An exposed β-strand edge beside a helix poses a double chemical problem. The strand offers backbone amides and carbonyls that need precisely aligned partners, while the neighbouring surface mixes nonpolar patches with polar groups that are costly to strip of water. Here the site lies on a plant UBC core domain-containing protein, and the binder is a 92-residue minibinder.

Target sequence: MVSRVNEGTFKLTLQFMEDYPNKPPTVRFVSRMFHPNIYADGSICLDILQNQWSPIYDVAAILTSIQSLLCDPNPNSPANSEAARMFSENKREYNRRVREIVEQSWTAD

Starting binder: ERRRWPGAKLTVRLTFNRGGDTFLRLRLETGDRRHQVDAYLPRASRDERRRFYRAFLRALFAAAGPPPPPPFVLDFSRDGSPAAASVLRFLR

Predicted complex (target, then binder):
């Protein structure tokens, strides 16, 4: 049984500023999320959106990295302390909470 | 000729399941213009979805200039537009 975020319906926005592509766009989830690396306001703790950005990355690289992050949380970049603690210390409860978000995402569509 | 989008906003709705179906809605807002495109890719593996994102977004931004006016739907499960055919060939 797979309970990671490897399915569902998710909405996010990318806001491109005057300094793009020298700096990354602002990326934020609009959908309700429960994930170690996603802040409550929907912003994302992800290195290519922060100090590892490169002007050669494009939107496809961003979406690919976000999809990977949904499936494989990074324990070294906690943005949601409850989700991060649960992921490391109570995987069964973490998986249950993820299933709730995934099920909710289907009906929100 | 690299395109630049100061002030643009891209809204992405990403739907996927373990069966490999991917449905993508992109809405691009630039100045006073707004474009929306829907794309559907059935039965894609995780790696195929990644390649699809790369190919689809590259084609949308690079090959045809501004995105087409809404509403339109790109259904990659059918023989269709040159952009859809190009993305499907890339994924094969």
């Amino acid at each position: 049984m797979v309970s990671r975020v490897n399915e569902g319906t998710f909405k996010l926005t990318l806001q491109f500023m005057e300094d793009y592509p020298n700096k990354p766009p602002t990326v934020r989830f609009v959908s309700r999320m429960f994930h170690p690396n996603i802040y409550a306001d929907g912003s994302i703790c992800l290195d290519i959106l922060q100090n590892q950005w490169s002007p050669i990355y494009d939107v496809a690289a961003i979406l690919t990295s976000i999809q990977s992050l949904l499936c494989d949380p990074n324990p070294n970049s906690p943005a949601n302390s409850e989700a991060a603690r649960m992921f490391s210390e109570n995987k069964r409860e973490y998986n249950r909470r993820v299933r709730e978000i995934v099920e909710q995402s289907w009906t929100a569509d | 000729e690299r395109r630049r989008w100061p002030g643009a906003k891209l809204t992405v709705r990403l739907t996927f399941n373990r069966g490999g179906d991917t449905f993508l809605r992109l809405r691009l807002e630039t100045g006073d213009r707004r474009h929306q495109v829907d794309a559907y890719l059935p039965r894609a593996s995780r790696d195929e979805r990644r390649r699809f994102y790369r190919a689809f977004l590259r084609a949308l931004f690079a090959a045809a200039g501004p995105p087409p006016p809404p509403p339109f739907v790109l259904d990659f499960s059918r023989d269709g537009s040159p952009a859809a055919a190009s993305v499907l060939r890339f994924l094969r």

In the starting design, the binder's first strand pairs with the target strand running from Gly8 to Phe16, and its first helix lies against the target helix that carries Val59 to Gln67. Every structure and every change in binding described here comes from computer prediction, with nothing measured at the bench. Each trial makes one or more swaps in the parent sequence, meaning the best design so far, and is judged against it.

## Trial 1: positions 2, 8 and 17

With proline in place of Arg2, serine in place of Ala8 and leucine in place of Asn17, predicted affinity rises. Pro2 rests against target Pro21, whereas the arginine only grazed target Pro55. Ser8 keeps the backbone hydrogen bonds to target Gln15 and Phe16 but gives up packing against the latter, and Leu17 stays peripheral. Elsewhere, binder Phe16 reaches target Gln67 and binder Arg46 reaches target Thr64. No swap can take sole credit, and all three enter the parent sequence.

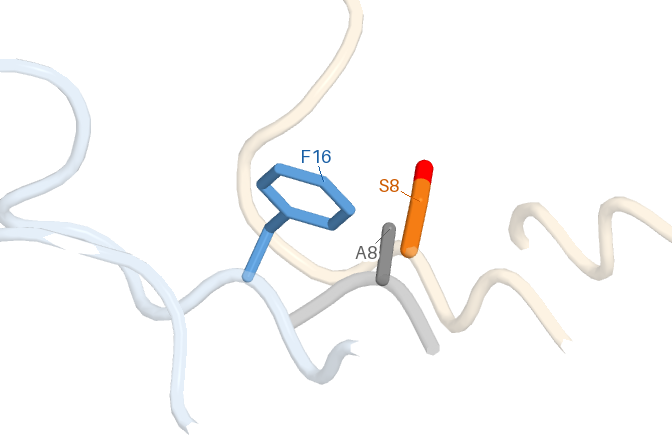
Serine in place of Ala8 near target Phe16, with the old side chain gray, the new one orange and the target's residues blue. Dashes in these pictures mark polar contacts in a single prediction; the discussion ignores those that don't recur across predictions.

## Trial 2: position 6

Alanine in place of Pro6 makes the modelled interaction much stronger. Either residue touches target Glu18, so the differences lie farther away. Binder Phe16 gains a backbone hydrogen bond to target Glu7, and binder Arg50 gains a salt bridge to target Asp58 and contact with Ala61, although binder Arg18 loses its bridge to target Glu7. Removing the proline ring may free the backbone just before the strand and let the binder settle. Ala6 is carried forward.

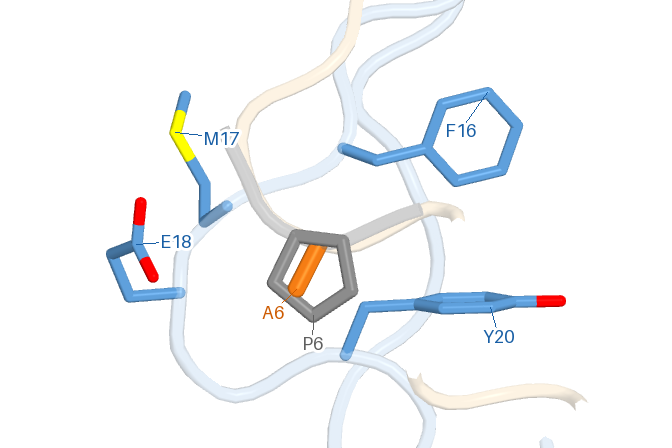
Alanine in place of Pro6, with target Phe16, Met17, Glu18 and Tyr20.

## Trial 3: positions 8, 9 and 18

Computed binding goes down sharply with methionine in place of Ser8, arginine in place of Lys9 and leucine in place of Arg18. Met8 merely preserves the backbone bonds. Arg9 loses the lysine's contact with target Thr13, and binder Leu57 parts from target Leu63. Leu18 does pick up target Glu7, but a hydrocarbon cannot complement that charge. The blame cannot be divided, and the parent sequence stands.

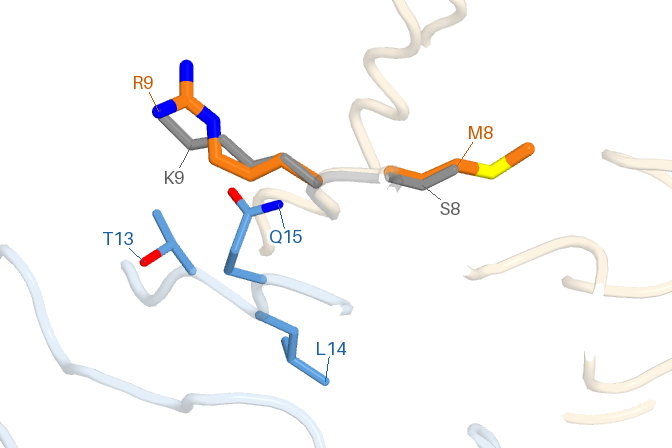
Methionine in place of Ser8 and arginine in place of Lys9, with target Thr13, Leu14 and Gln15.

## Trial 4: position 13

The predicted effect of glutamate in place of Arg13 is negative. The arginine lies across target Thr9, while the shorter glutamate only brushes target Thr9, Phe10 and Lys11, forming no salt bridge with the lysine. Lost packing may be the cost in this background, and Arg13 stays.

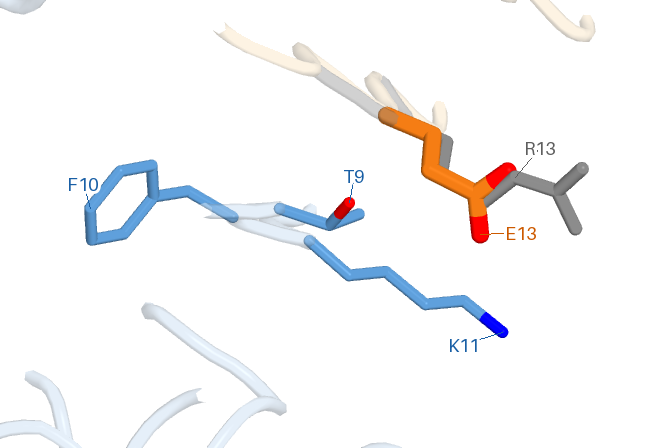
Glutamate in place of Arg13, with target Thr9, Phe10 and Lys11.

## Trial 5: positions 12, 16, 50 and 54

This trial puts tryptophan in place of Val12, lysine in place of Phe16, phenylalanine in place of Arg50 and tryptophan in place of Arg54, and predicted affinity falls steeply. The binder shifts on the target. Its Phe16 had nestled among target Phe10, Leu70 and Cys71, a nonpolar patch ill suited to a charge, and Lys16 ends up at target Trp106. Both arginine bridges to target Asp58 vanish. Trp12 adds contact with target Phe10, but the set is discarded.

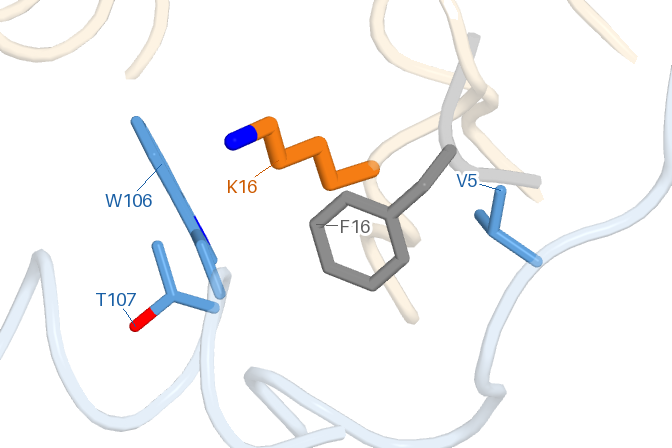
Lysine in place of Phe16, with the old binder laid onto the new pose and target Val5, Trp106 and Thr107 drawn.

## Trial 6: positions 3, 12, 14 and 50

Tyrosine in place of Arg3, threonine in place of Val12, valine in place of Leu14 and glutamine in place of Arg50 leave the modelled interaction much weaker. Tyr3 finds no partner, and Val14 retains its backbone bond. Thr12 loses both packing and backbone pairing with target Leu12, suggesting that a hydroxyl suits this nonpolar spot poorly. Gln50 keeps target Thr64 but lets go of Asp58, Ala60 and Ala61. With strand and helix both disturbed, none of these swaps is kept.

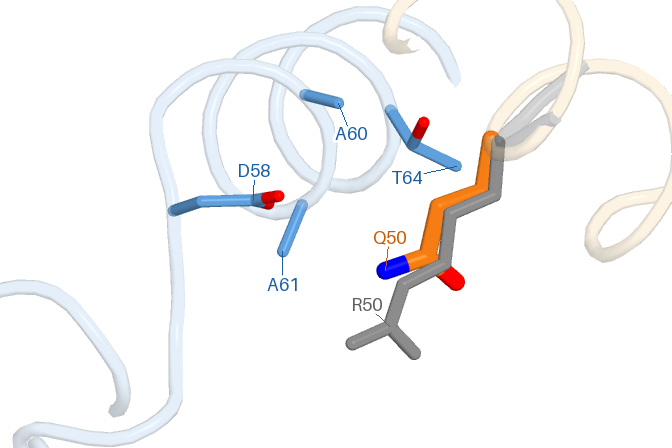
Glutamine in place of Arg50, with target Asp58, Ala60, Ala61 and Thr64.

## Trial 7: positions 13, 42 and 50

Combining glutamate in place of Arg13, arginine in place of Pro42 and histidine in place of Arg50 has a strongly negative predicted effect. Glu13 touches target Thr9 but sits near the like charge of target Asp109. Position 42 remains outside the interface. His50 holds only target Ala60, and binder Phe16 loses target Leu70 and its backbone bond to Glu7. Several losses may contribute, and the parent sequence is unchanged.

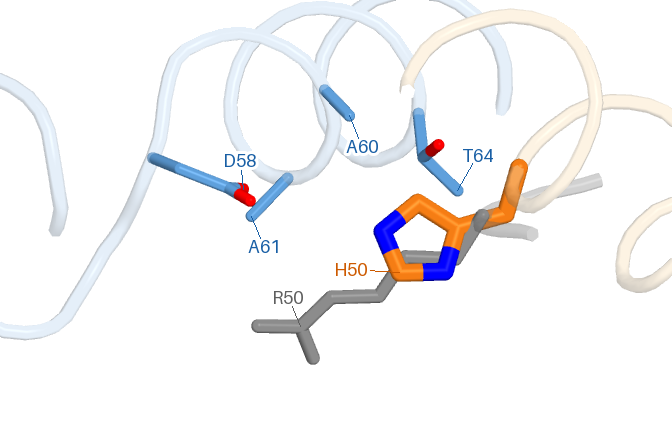
Histidine in place of Arg50, with target Asp58, Ala60, Ala61 and Thr64.

## Trial 8: position 85

Predicted affinity falls with glutamate in place of Ala85. Neither residue, in the binder's second helix, makes lasting contact with the target. Binder Leu57 loses target Leu63, but the contacts do not explain how this follows from the swap. Ala85 is retained.

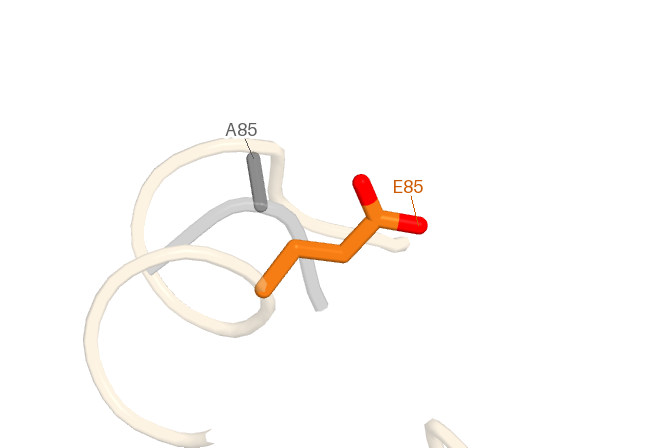
Glutamate in place of Ala85, with the old binder laid onto the new pose and no target residue near enough to draw.

## Trial 9: positions 7, 9, 46 and 50

With methionine in place of Gly7, glutamate in place of Lys9, asparagine in place of Arg46 and tyrosine in place of Arg50, computed binding goes far down. Some contacts are new: Met7 meets target Met17, Glu9 hydrogen-bonds to target Gln15, and Tyr50 hydrogen-bonds to target Asp58. However, the short Asn46 loses the bonds to target Ser65 and Ser68. Binder Pro2 also leaves target Pro21, and binder Trp5 leaves target Phe16 and Tyr20. These losses may outweigh the gains, and the set is dropped.

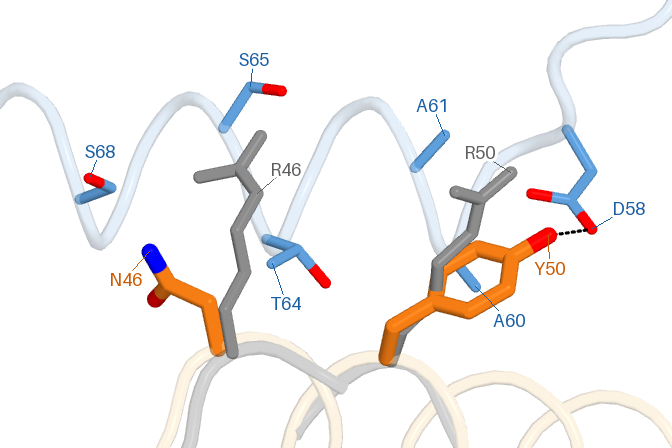
Tyrosine in place of Arg50 and asparagine in place of Arg46, with target Asp58, Ala60, Ala61, Thr64, Ser65 and Ser68.

## Trial 10: position 41

Methionine in place of Leu41 weakens the modelled interaction greatly. The leucine, on the binder's third strand, only skims target Gln67, and the methionine has no stable contact. Meanwhile binder Arg50 loses target Asp58, Ala61 and Thr64, and binder Arg13 comes close to the like charge of target Lys11. The effect appears indirect, and Leu41 stays.

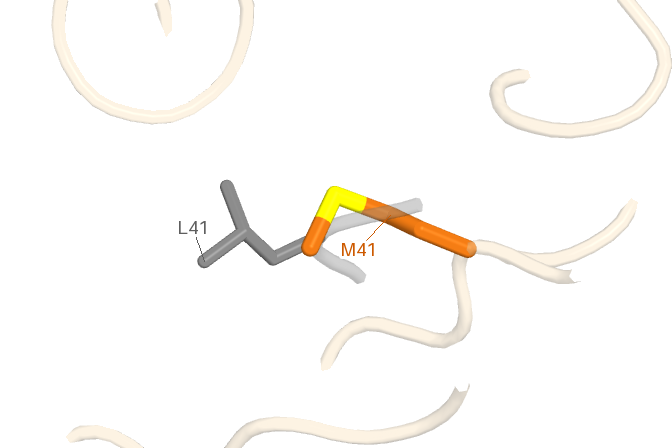
Methionine in place of Leu41, with the old binder laid onto the new pose and no target residue within drawing range.

## Trial 11: positions 13, 46 and 53

A large fall in predicted affinity follows glutamate in place of Arg13, aspartate in place of Arg46 and phenylalanine in place of Tyr53. Glu13 moves against target Lys11, and Asp46 disengages. Lacking a hydroxyl, Phe53 cannot hydrogen-bond to target Gln67, and it also loses the tyrosine's close fit over target Ala60, Leu63 and Thr64. Binder Arg18 regains its bridge to target Glu7, but binder Arg50 loses its own to target Asp58. The loosened helix is a plausible cause, and nothing is carried forward.

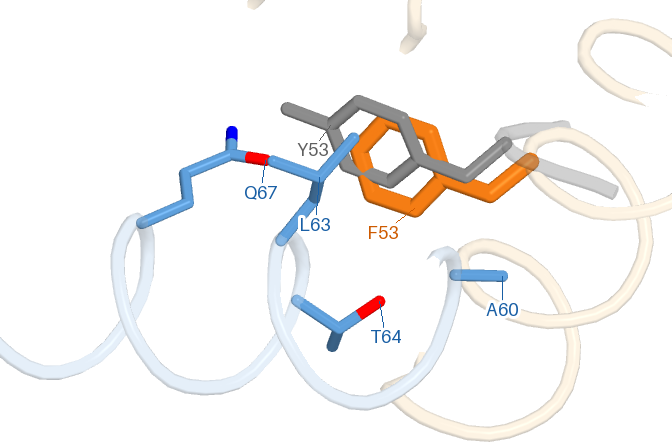
Phenylalanine in place of Tyr53, with target Ala60, Leu63, Thr64 and Gln67.

## Trial 12: positions 9, 26, 46 and 50

Computed binding goes down with tyrosine in place of Lys9, isoleucine in place of Leu26, glutamate in place of Arg46 and leucine in place of Arg50. Tyr9 spans target Thr13 and Gln15, while Ile26 lies away from the interface. Glu46 bonds to target Ser68 but no longer to Ser65. Leu50 covers target Ala60, Ala61 and Thr64 but has no polar group for Asp58. The retained packing may limit the damage, though the parent sequence remains ahead.

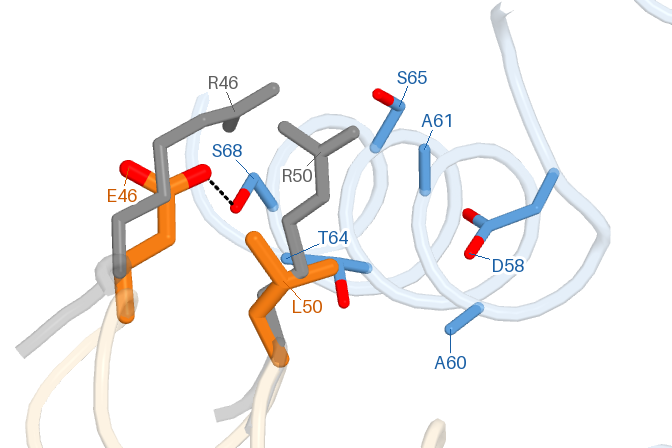
Leucine in place of Arg50 and glutamate in place of Arg46, with target Asp58, Ala60, Ala61, Thr64, Ser65 and Ser68.

## Trial 13: positions 8, 46 and 57

For leucine in place of Ser8, aspartate in place of Arg46 and phenylalanine in place of Leu57, the predicted effect is heavily negative. Leu8 adds nothing to the existing backbone bonds. Asp46 touches target Thr64 but misses both target serines, and Phe57 keeps target Val59 and Leu63 while losing Ala60. Binder Arg50 also loses its bridge to target Asp58. The helix seems less well seated, and the swaps are set aside.

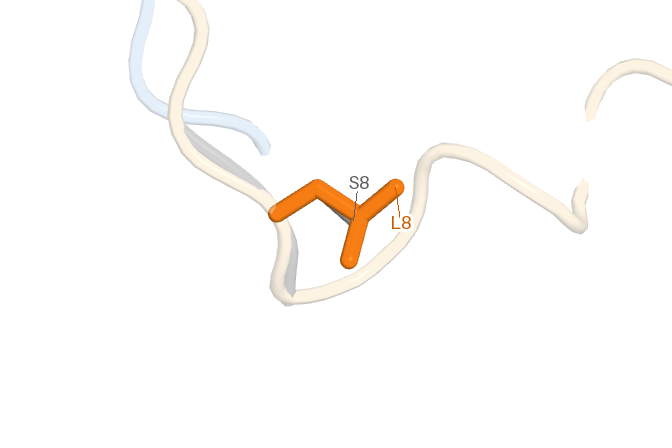
Leucine in place of Ser8, with no target residue close enough to be drawn.

## Trial 14: position 10

The modelled interaction gets much weaker with valine in place of Leu10. Locally little is lost, since valine keeps the backbone bond and packing with target Leu14 and adds target Phe16. Farther off, binder Phe16 loses its bond to target Glu7, and binder Arg46 and Arg50 lose target Thr64 and Asp58 respectively. The shorter, β-branched side chain may alter how strand and helix sit together. Leu10 remains.

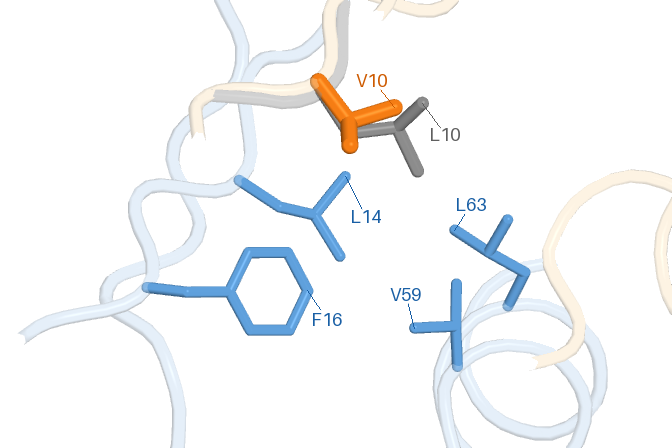
Valine in place of Leu10, with target Leu14, Phe16, Val59 and Leu63.

## Trial 15: positions 13, 41, 47 and 55

With glutamate in place of Arg13, methionine in place of Leu41, alanine in place of Asp47 and threonine in place of Ala55, computed binding goes up. Glu13 preserves contact with target Thr9, Met41 grazes target Gln67, and helix positions 47 and 55 engage no target residue. The gains come elsewhere: binder Arg18 forms a backbone bond to target Val5 and a salt bridge to Glu7, and binder Tyr53 fits more closely against target Gln67.

Glu13 and Met41 were each unfavourable alone, so their effects evidently depend on context, in a way the contacts do not explain. All four swaps join the parent sequence.

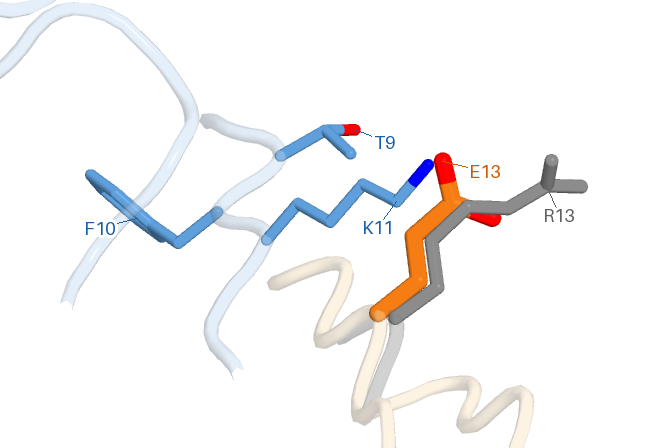
Glutamate in place of Arg13, shown with target Thr9, Phe10 and Lys11.

## Trial 16: position 23

Alanine in place of Phe23 leaves predicted affinity about level. Neither side chain on this second binder strand holds the target, and binder Glu13 simply trades target Thr9 for Lys11. The ring seems to matter little to the interface, but with no gain the parent sequence keeps it.

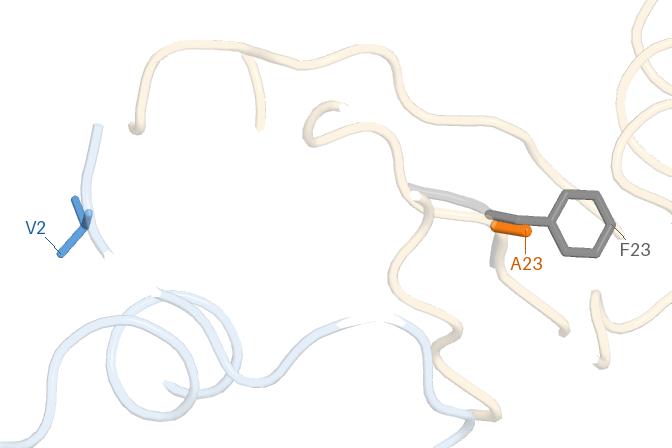
Alanine in place of Phe23, with target Val2.

## Trial 17: position 50

The predicted effect of tyrosine in place of Arg50 is roughly neutral. A hydrogen bond to target Asp58 replaces the salt bridge, and the ring covers target Ala60 and Ala61, though not Thr64. Binder Arg18 loses its backbone bond to target Val5. A positive charge therefore seems dispensable here when packing and a polar link remain, and tyrosine alone probably does not explain trial 9. Arg50 is kept.

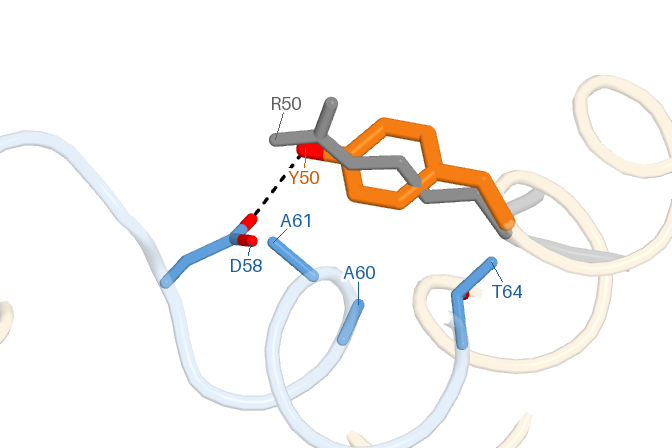
Tyrosine in place of Arg50, with target Asp58, Ala60, Ala61 and Thr64.

## Trial 18: position 40

Computed binding hardly moves with phenylalanine in place of Tyr40. The tyrosine, on the third strand, makes only glancing contact with target Val2 and Arg4, and removing its hydroxyl ends even that. Such marginal contacts appear to contribute little, and Tyr40 stays.

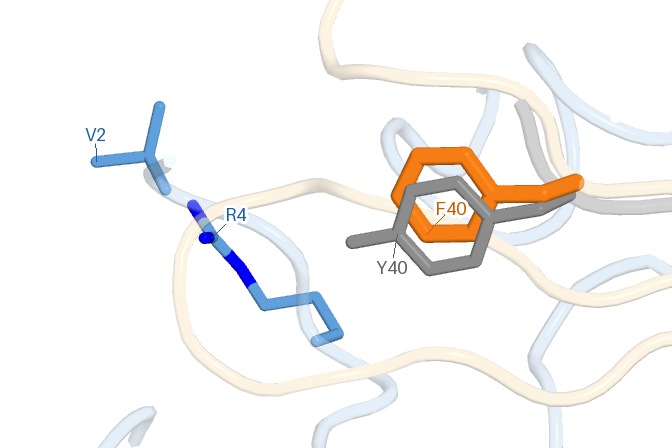
Phenylalanine in place of Tyr40, with target Val2 and Arg4.

## What the target asks of a binder

The best design is that of trial 15, which carries Pro2, Ala6, Ser8, Glu13, Leu17, Met41, Ala47 and Thr55. Its predicted binding is far stronger than at the start, and its interface is modelled with confidence.

Final binder: EPRRWAGSKLTVELTFLRGGDTFLRLRLETGDRRHQVDAYMPRASRAERRRFYRTFLRALFAAAGPPPPPPFVLDFSRDGSPAAASVLRFLR

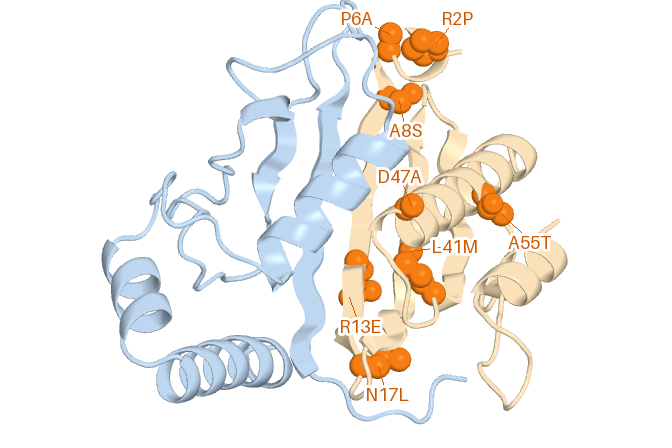
The whole final complex, with the target pale blue, the binder pale orange and side chains that differ from the start as orange spheres.

The predictions favor continuous backbone pairing along binder positions 7 to 18, entered through alanine rather than proline at position 6. They favor leucine over valine at position 10, beside target Leu14. The best design also keeps nonpolar Val12 against target Leu12, and the ring of binder Phe16 among target Phe10, Leu70 and Cys71.

On the helix, the predictions favor side chains that combine packing with a polar tip: Arg46 for target Ser65 and Ser68, arginine or tyrosine at position 50 and Arg54 for target Asp58, and Tyr53 for target Gln67. Binder Leu57 supplies nonpolar cover for target Val59, Ala60 and Leu63. Apart from position 50, these helix preferences rest on grouped swaps, as do those at positions 12 and 16.

On that same tentative footing, the predictions argue against a charge at position 16, shorter or acidic residues at 46, and residues at 50 that cannot engage target Asp58. Positions with little or no target contact deserve care too, since swaps there can move computed binding, and their effect can depend on the rest of the sequence.